# Designing a minibinder for a PIN domain-containing protein

Target, a PIN domain-containing protein: MTRLWCLDTNVLVSGLVFQGPEQVLIRPLQHYREPILWFPTLESELQEVLARKFELTDVDWPSVFPRGTRMVVPEAPPDLIKQAIEDLRDPKDGPILAAARFYKADFLVTGDRDLLVLAPMEKTLRILTTKEVSCQNLGQDIACNHEIPPGPYNPSRRPADPQG

Starting binder: SQEEPFQEFLNKVGPLGKTLLDRPIITDFTPEKEAIYEEGKRVIDEIMAIEGDSEEAKKQRRALKGKLAELIKKLQ

The two are predicted to dock like this:
């Protein structure tokens, strides 16, 4: 039903500072209450990049991502981070890959080629670009579908929907 | 005098100036807006790719943020 999304730092930065394709991705997730995986390394990296490269400080994450959007969880276990790093050319992506695997995210959205090349090897995790998520209509996706706003198309457990 | 800090600019006009839930879901992708979206993403990628805290790196990022601010204004 509800899908779990993992977004890399670049996707989040882009969606926060610019009204572009990444914001088009993030807005429907919030509207339909599809959670975004949120863990300490992600938050720290995001805060550092925003402060250092964009001079944006004191971001209030609960105001930017209201309750029901961030799935706040502990860091993935260290041994799983080490295992993830062994699949990667750049160890900086270890924590996010480990978190996506450990918490069983449905999607890892990234433009990073080092992560994208792993997509065929992942059995349940889908590693995609922002454009691929949008254009593949994944889960009432997202921006390429003219029936935006997307949301789960499985209405039987949702209150509200008139049949139709 | 100095140019407006990028944070103050974004607080006034950018996505962080409103919560994401207060904005309408974007549903119109015109060719004109698509070109702006692609250029904005390219500028963000360039900012992200500049490493370090040297004065040259800061100057390069500042110039790119100015370009990004202009693209944001075009979408207003």
């Amino acid at each position: 039903m509800t899908r779990l999304w993992c977004l890399d730092t670049n996707v989040l930065v882009s969606g926060l500072v610019f009204q572009g394709p990444e914001q088009v991705l993030i807005r429907p997730l919030q509207h339909y209450r599809e959670p975004i995986l949120w863990f300490p390394t992600l938050e720290s990296e995001l805060q550092e990049v925003l402060a250092r490269k964009f001079e944006l400080t004191d971001v209030d994450w609960p105001s930017v991502f209201p309750r029901g959007t961030r799935m706040v969880v502990p860091e993935a276990p260290p041994d799983l981070i080490k295992q993830a790093i062994e699949d990667l050319r750049d160890p900086k992506d270890g924590p996010i890959l480990a978190a996506a695997r450990f918490y069983k995210a449905d999607f890892l959205v990234t433009g990073d080629r080092d992560l994208l090349v792993l997509a065929p090897m992942e059995k349940t995790l889908r590693i995609l670009t922002t454009k691929e998520v949008s254009c593949q209509n994944l889960g009432q996706d997202i921006a390429c579908n003219h029936e935006i706003p997307p949301g789960p198309y499985n209405p039987s457990r949702r209150p509200a929907d008139p049949q139709g | 005098s100095q140019e407006e800090p990028f944070q103050e600019f974004l607080n006034k006009v950018g996505p962080l100036g409103k919560t994401l839930l207060d904005r309408p879901i974007i549903t119109d992708f015109t060719p004109e807006k698509e070109a702006i979206y692609e250029e904005g993403k390219r500028v963000i990628d360039e900012i992200m790719a500049i490493e370090g805290d040297s004065e040259e790196a800061k100057k390069q990022r500042r110039a790119l943020k100015g370009k990004l601010a202009e693209l944001i204004k075009k979408l207003q």

All structures and outcomes here are computed predictions, not laboratory measurements.

## The surface around target Phe18 and Arg27

What does T19W/I44F/L75I do to the starting design?

Result: Predicted binding is greatly reduced, so the starting design remains the baseline. There, binder Ile44 lies against target Ser14, Val17 and Phe18, binder Leu75 meets target Phe18 and Gln19, and binder Thr19 grazes target Ser63. The variant cannot be placed reliably. The larger rings may crowd the interface, but no substitution is tested alone.

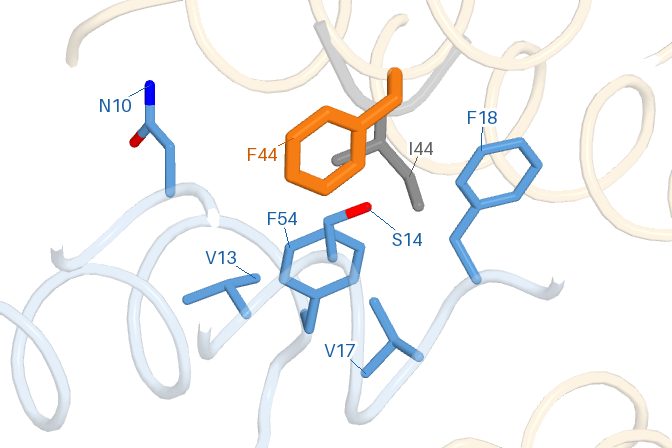
I44F, with the old side chain gray, the new one orange, and target residues including Ser14, Val17 and Phe18 blue. These views use one predicted model apiece and draw its polar contacts as dashes; the text goes by what most predictions agree on, which may be fewer bonds.

How does P15L, in a binder loop, fare?

Result: The variant is a better predicted binder and becomes the baseline. Binder Pro15 rests on target Leu16, whereas the new leucine meets target Gln19. Elsewhere, binder Met48 gains target Thr9, and binder Lys41 loses its hydrogen bond to target Asn10. Removing proline's backbone constraint may let the binder settle differently.

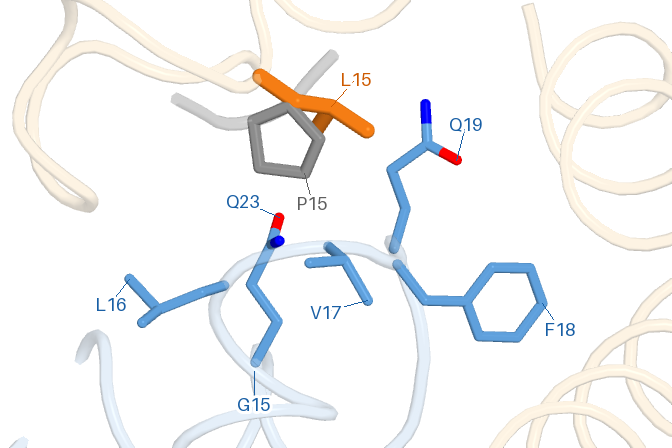
P15L beside target Leu16, Phe18 and Gln19.

What follows from L21I/D53A/L68K?

Result: It is far inferior by the score and is dropped. In the baseline, binder Leu21 contacts target Arg27, Gln30 and His31, binder Asp53 forms a salt bridge with target Arg52, and binder Leu68 covers target Phe18. No dependable pose emerges. Removing a charge pair and putting lysine beside an aromatic ring are both plausible costs.

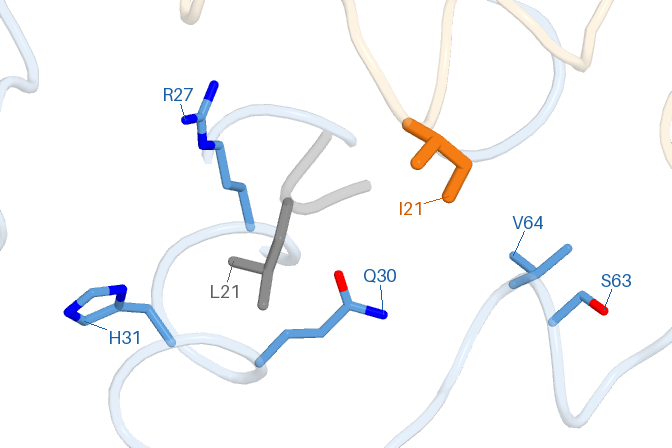
L21I near target Arg27, Gln30 and His31, with the variant overlaid on the earlier pose.

What about L16V/L20A/L21Y, all in the binder's second helix?

Result: The set is predicted to be very harmful, and the baseline stands. Binder Leu20 normally sits against target Gln23, Ile26 and Gln30, while binder Leu16 only brushes the target. The variant's placement is uncertain. Alanine may leave a gap, and tyrosine may fit poorly near target Arg27.

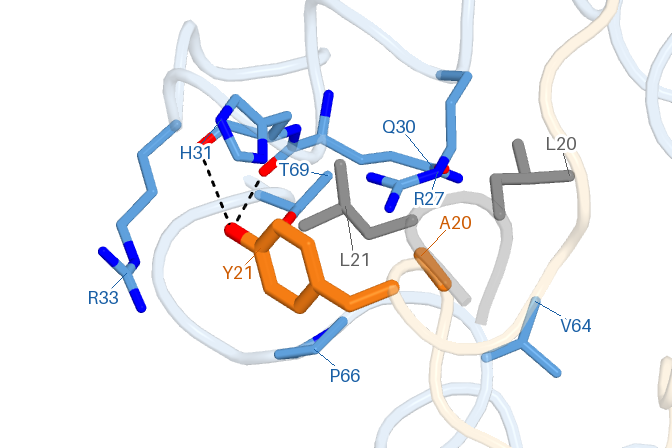
L20A/L21Y near target Arg27, Gln30 and Pro66.

How does I25P/Y37L/K65L compare?

Result: Predicted binding is improved, and all three substitutions join the baseline. The pose shifts, and binder position 25 loosens its contact with target Arg27. Binder position 37 moves from target Gly20 and Pro21 to Phe18, a natural partner for leucine. Binder Leu65 lies against target Phe54 and Glu55, while binder Arg62 takes over the lysine's salt bridge to that glutamate. Better nonpolar packing may explain the gain, though the credit cannot be divided.

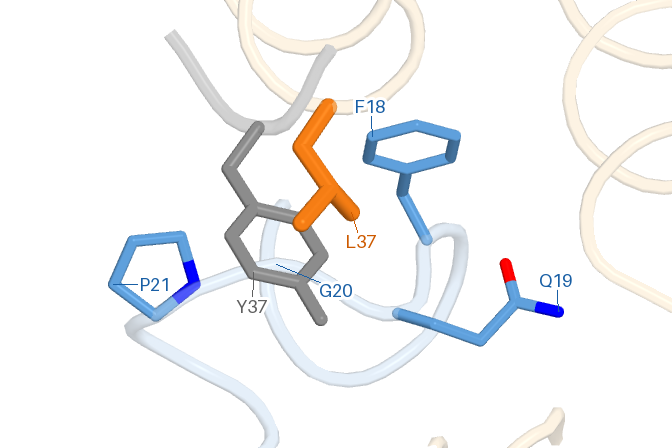
Y37L beside target Phe18, Gly20 and Pro21.

What is the effect of K12L/P25I/I26V?

Result: Predicted binding is essentially unchanged, so the baseline is kept. Binder Ile25 restores packing against target Arg27, but shortening binder Ile26 trades target Gln19 for a faint contact with target Val24. These changes may offset each other. Binder position 12 has no lasting target contact as either lysine or leucine.

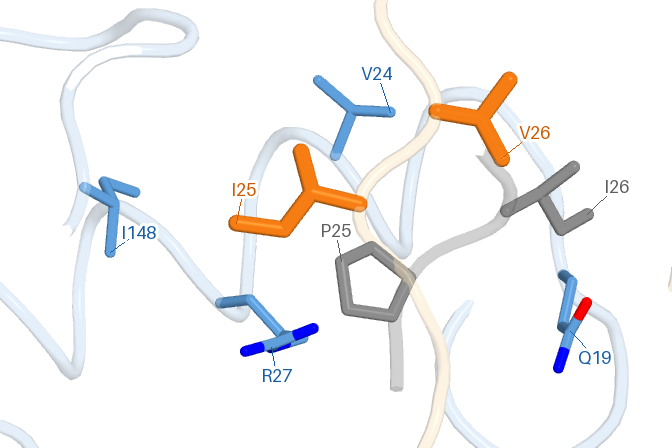
P25I/I26V with target Gln19, Val24 and Arg27.

## Target Arg52 to Leu56 and the surrounding interface

What happens with R61Y alone?

Result: This is a much poorer predicted binder and is set aside. Binder Arg61, in the fourth helix, hydrogen-bonds to the backbone of target Arg52 and lies along target Lys53. With tyrosine, no reliable arrangement is found. The rigid ring probably cannot reproduce arginine's flexible reach and hydrogen bonding.

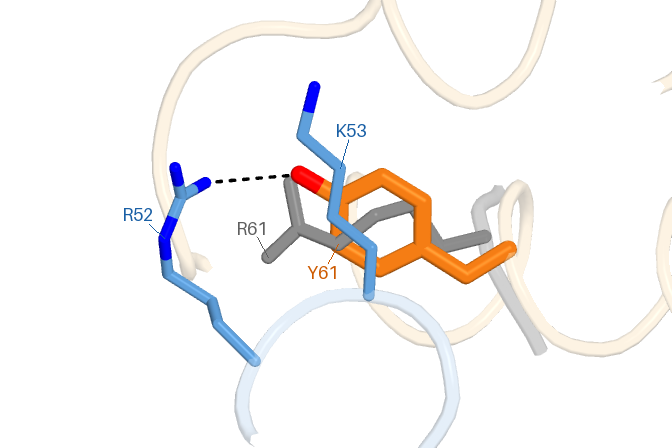
R61Y beside target Arg52 and Lys53.

And K41I, in the binder's third helix?

Result: Predicted binding is sharply reduced, and lysine stays. Binder Lys41 only skims target Phe18. Isoleucine meets target Pro21, but the pose shifts, separating binder Ile26 from target Gln19 and binder Ile44 from target Val17. The new local contact seems to come at the expense of the wider fit.

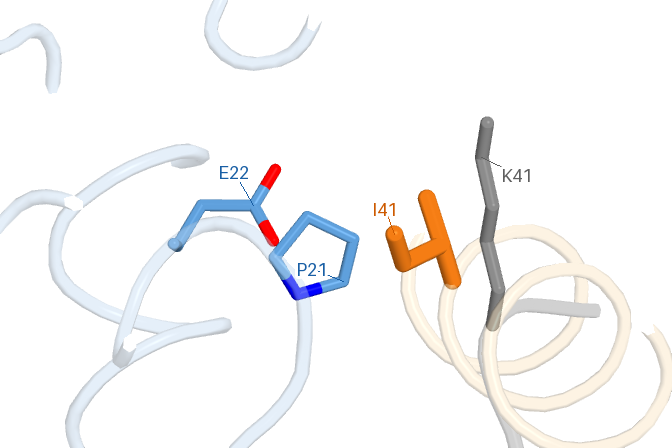
K41I near target Pro21 and Glu22.

Where does R23K/P25I/L65F land?

Result: By the score it is far inferior, and it is not kept. Binder position 23 retains its backbone hydrogen bond to target Arg27, which binder position 25 still only grazes. Binder Phe65 contacts target Lys53 and Phe54, and both it and binder Arg62 lose packing against target Glu55. The ring may be too bulky here, although the other substitutions could contribute.

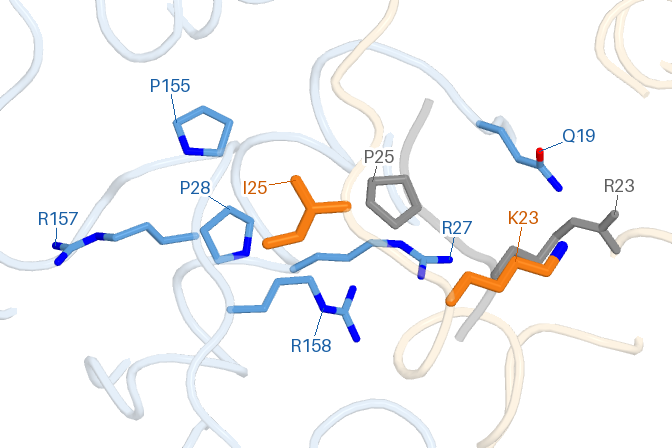
R23K/P25I near target Gln19, Arg27 and Pro28, with the old binder overlaid on the new pose.

What does F6V do in the binder's first helix?

Result: It is predicted to be harmless, without displacing the baseline. Binder Phe6 touches target Val17 and Phe54, whereas valine just reaches target Glu55. New contacts from binder Val13 to target Leu56 and from binder Ile44 to target Ser14 may compensate for the missing ring.

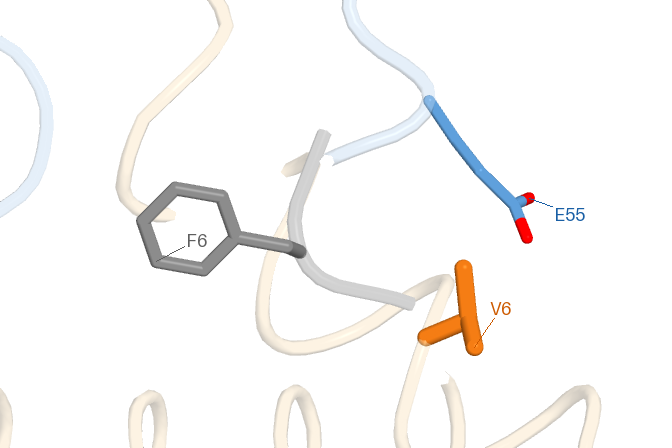
F6V near target Glu55, with the old binder overlaid on the new pose.

How does F6L/T19F/L65Q fare?

Result: The variant is a poorer predicted binder and is dropped. Neither binder Leu6 nor Phe19 holds a steady target contact. Binder Gln65 keeps target Phe54 and hydrogen-bonds to the backbone of target Lys53, but leaves target Glu55. Binder Arg61 also brings its positive charge near target Lys53. Since valine is tolerated at position 6, the cost may lie in these other changes.

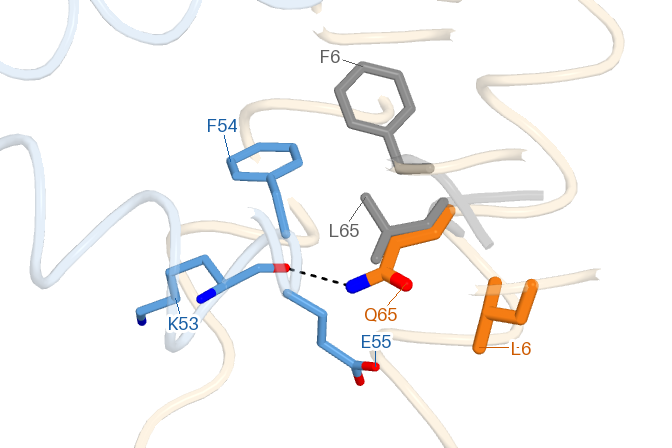
F6L/L65Q near target Lys53, Phe54 and Glu55, with the old binder overlaid on the new pose.

What comes of G17V/L37Y/R62K?

Result: Predicted binding is greatly reduced, leaving the baseline in place. Binder Gly17 lies near target Ser63 and Val64, binder Leu37 contacts target Phe18, and binder Arg62 pairs with target Glu55. The variant has no trustworthy pose. Earlier baselines accommodate Tyr37, so crowding by valine or a disturbed salt bridge also deserves suspicion.

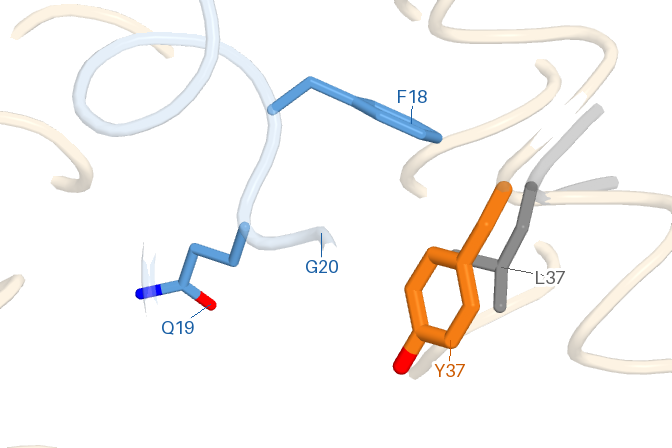
L37Y beside target Phe18, Gln19 and Gly20.

## The patches around target Arg27 and Phe54

What does L15N/P25I/I26V/E46Q change?

Result: It is superior by the score and becomes the baseline. Binder Ile25 lies against target Arg27 and Tyr153, while binder Val26 gives up target Gln19 and brushes target Val24. Binder positions 15 and 46 lack steady target contacts before and after. Because P25I/I26V makes little difference alongside K12L, the contacts do not fully explain this gain; an indirect effect of L15N or E46Q is possible.

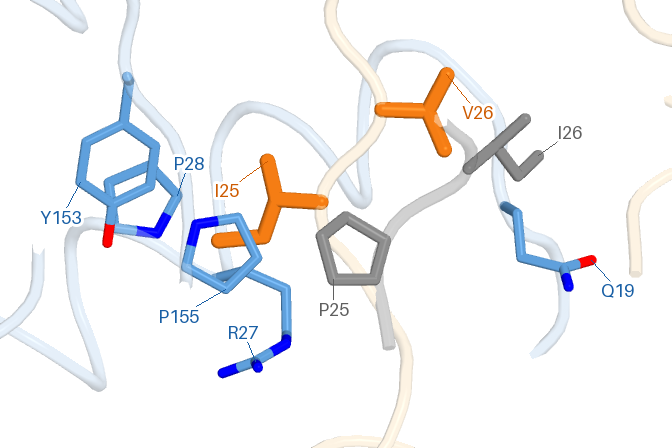
P25I/I26V with target Gln19, Arg27 and Tyr153.

How does F9N compare?

Result: The substitution is predicted to be harmful, so phenylalanine stays. Binder Phe9, in the first helix, rests against target Leu56, and asparagine makes no lasting contact. A short polar side chain is probably a poor replacement beside this leucine.

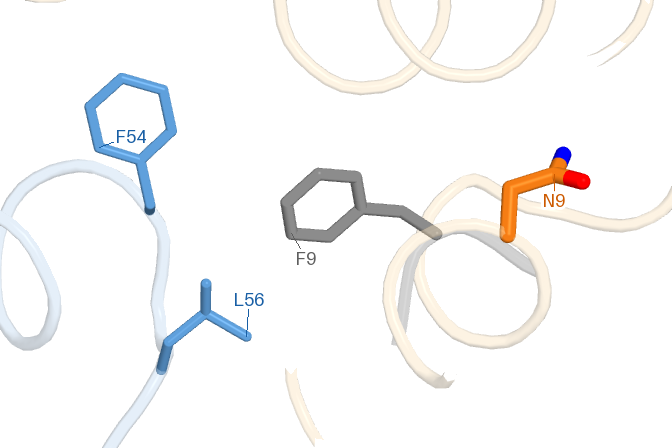
F9N near target Phe54 and Leu56.

What about Q2N/F6R/L21E/M48N?

Result: A much poorer predicted binder emerges, and it is discarded. In the baseline, binder Met48 contacts target Val49 and Phe54, binder Leu21 meets target Pro66, and binder Phe6 touches target Glu55; binder Gln2 has no steady partner. The variant cannot be positioned with confidence. Making several nonpolar contact residues polar or charged is the likely cost.

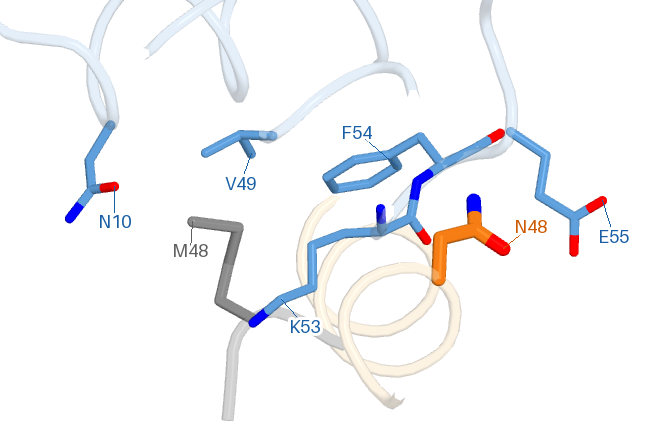
M48N near target Val49, Lys53 and Phe54, with the variant overlaid on the earlier pose.

What is the effect of L20M/I50F/L65F?

Result: Predicted binding is strongly reduced, and the baseline holds. Binder positions 20 and 50 keep their backbone hydrogen bonds, while binder Met20 exchanges target Gln30 for Ile26. Binder Phe65 spreads across target Lys53, Phe54 and Glu55, and binder Arg62 again loses packing against that glutamate. The recurrence casts suspicion on L65F without isolating it.

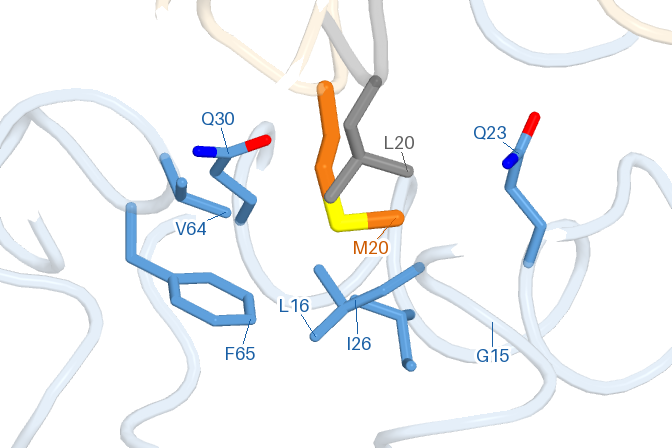
L20M among target Gln23, Ile26 and Gln30.

Where does L20I/L21E/L68F/L71Y land?

Result: It is far inferior by the score and goes no further. Binder Ile20 keeps target Arg27 but trades target Gln23 and Gln30 for Leu16, and binder Glu21 hardly reaches target Pro66. Binder Phe68 adds target Val17, yet binder Tyr71 loses target Phe18 and binder Leu75 loses target Gln19. The leucines appear to fit these patches better as a group.

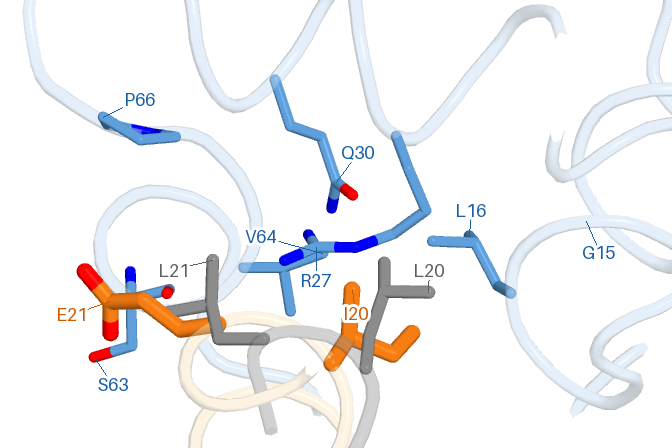
L20I/L21E near target Leu16, Arg27, Gln30 and Pro66.

What happens with F6V/L21V/I25V/R61D?

Result: Together they are predicted to be very harmful, and none is retained. Binder Val6 has no steady contact, while binder Val21 and Val25 keep target Pro66 and Arg27, respectively. Binder Asp61 gains a salt bridge to target Lys53 but lacks arginine's hydrogen bond to the backbone of target Arg52. Binder Phe9 also loses target Leu56. As with R61Y, removing arginine may be costly, even when the replacement offers a complementary charge.

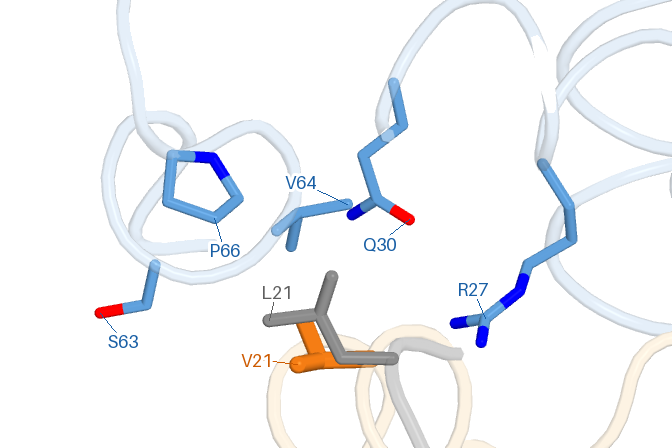
L21V beside target Arg27, Gln30 and Pro66.

What does I25V do on its own?

Result: Predicted binding is about unchanged, and isoleucine is kept. Binder Val25 still contacts target Arg27 and swaps target Tyr153 for Ile148, although binder Leu20 loses some packing. This tolerance suggests that I25V alone does not account for the preceding variant's large decline.

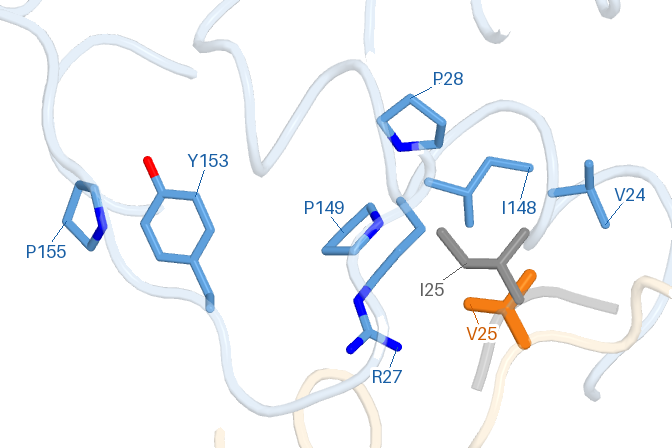
I25V with target Arg27, Ile148 and Tyr153.

## The whole interface

The best design overall is the baseline established by L15N/P25I/I26V/E46Q. It differs from the start by P15N/I26V/Y37L/E46Q/K65L and is a far better predicted binder, with a confidently modelled interface.

Final binder: SQEEPFQEFLNKVGNLGKTLLDRPIVTDFTPEKEAILEEGKRVIDQIMAIEGDSEEAKKQRRALLGKLAELIKKLQ

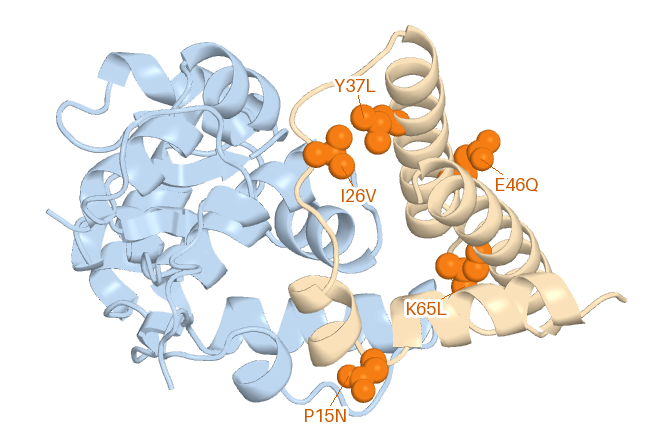
The final complex, with the target pale blue, the binder pale orange and side chains that differ from the start as orange spheres.

The predictions favor aliphatic side chains around the target's Phe18 and Phe54. Binder Leu37, Ile44, Leu68, Leu71, Ile72 and Leu75 surround the first, while binder Ile47, Met48 and Leu65 cover the second. Nearby, target Leu56 prefers the nonpolar binder Phe9 to asparagine.

Along the target's charged stretch, the predictions favor binder Arg61 at the backbone of target Arg52. The best design also pairs binder Glu51, Asp53 and Arg62 with target Lys53, Arg52 and Glu55, respectively. Around target Arg27, it keeps binder Leu20 and Leu21, with backbone hydrogen bonds from binder positions 20 and 23. Valine is tolerated at binder positions 6 and 25.

The clearest substitutions to avoid are R61Y, K41I and F9N, each predicted to be harmful alone. Combined variants argue, less directly, against aromatic rings at binder positions 44, 65, 68 and 71, and against polar or charged replacements for binder Leu21, Met48 and Leu68.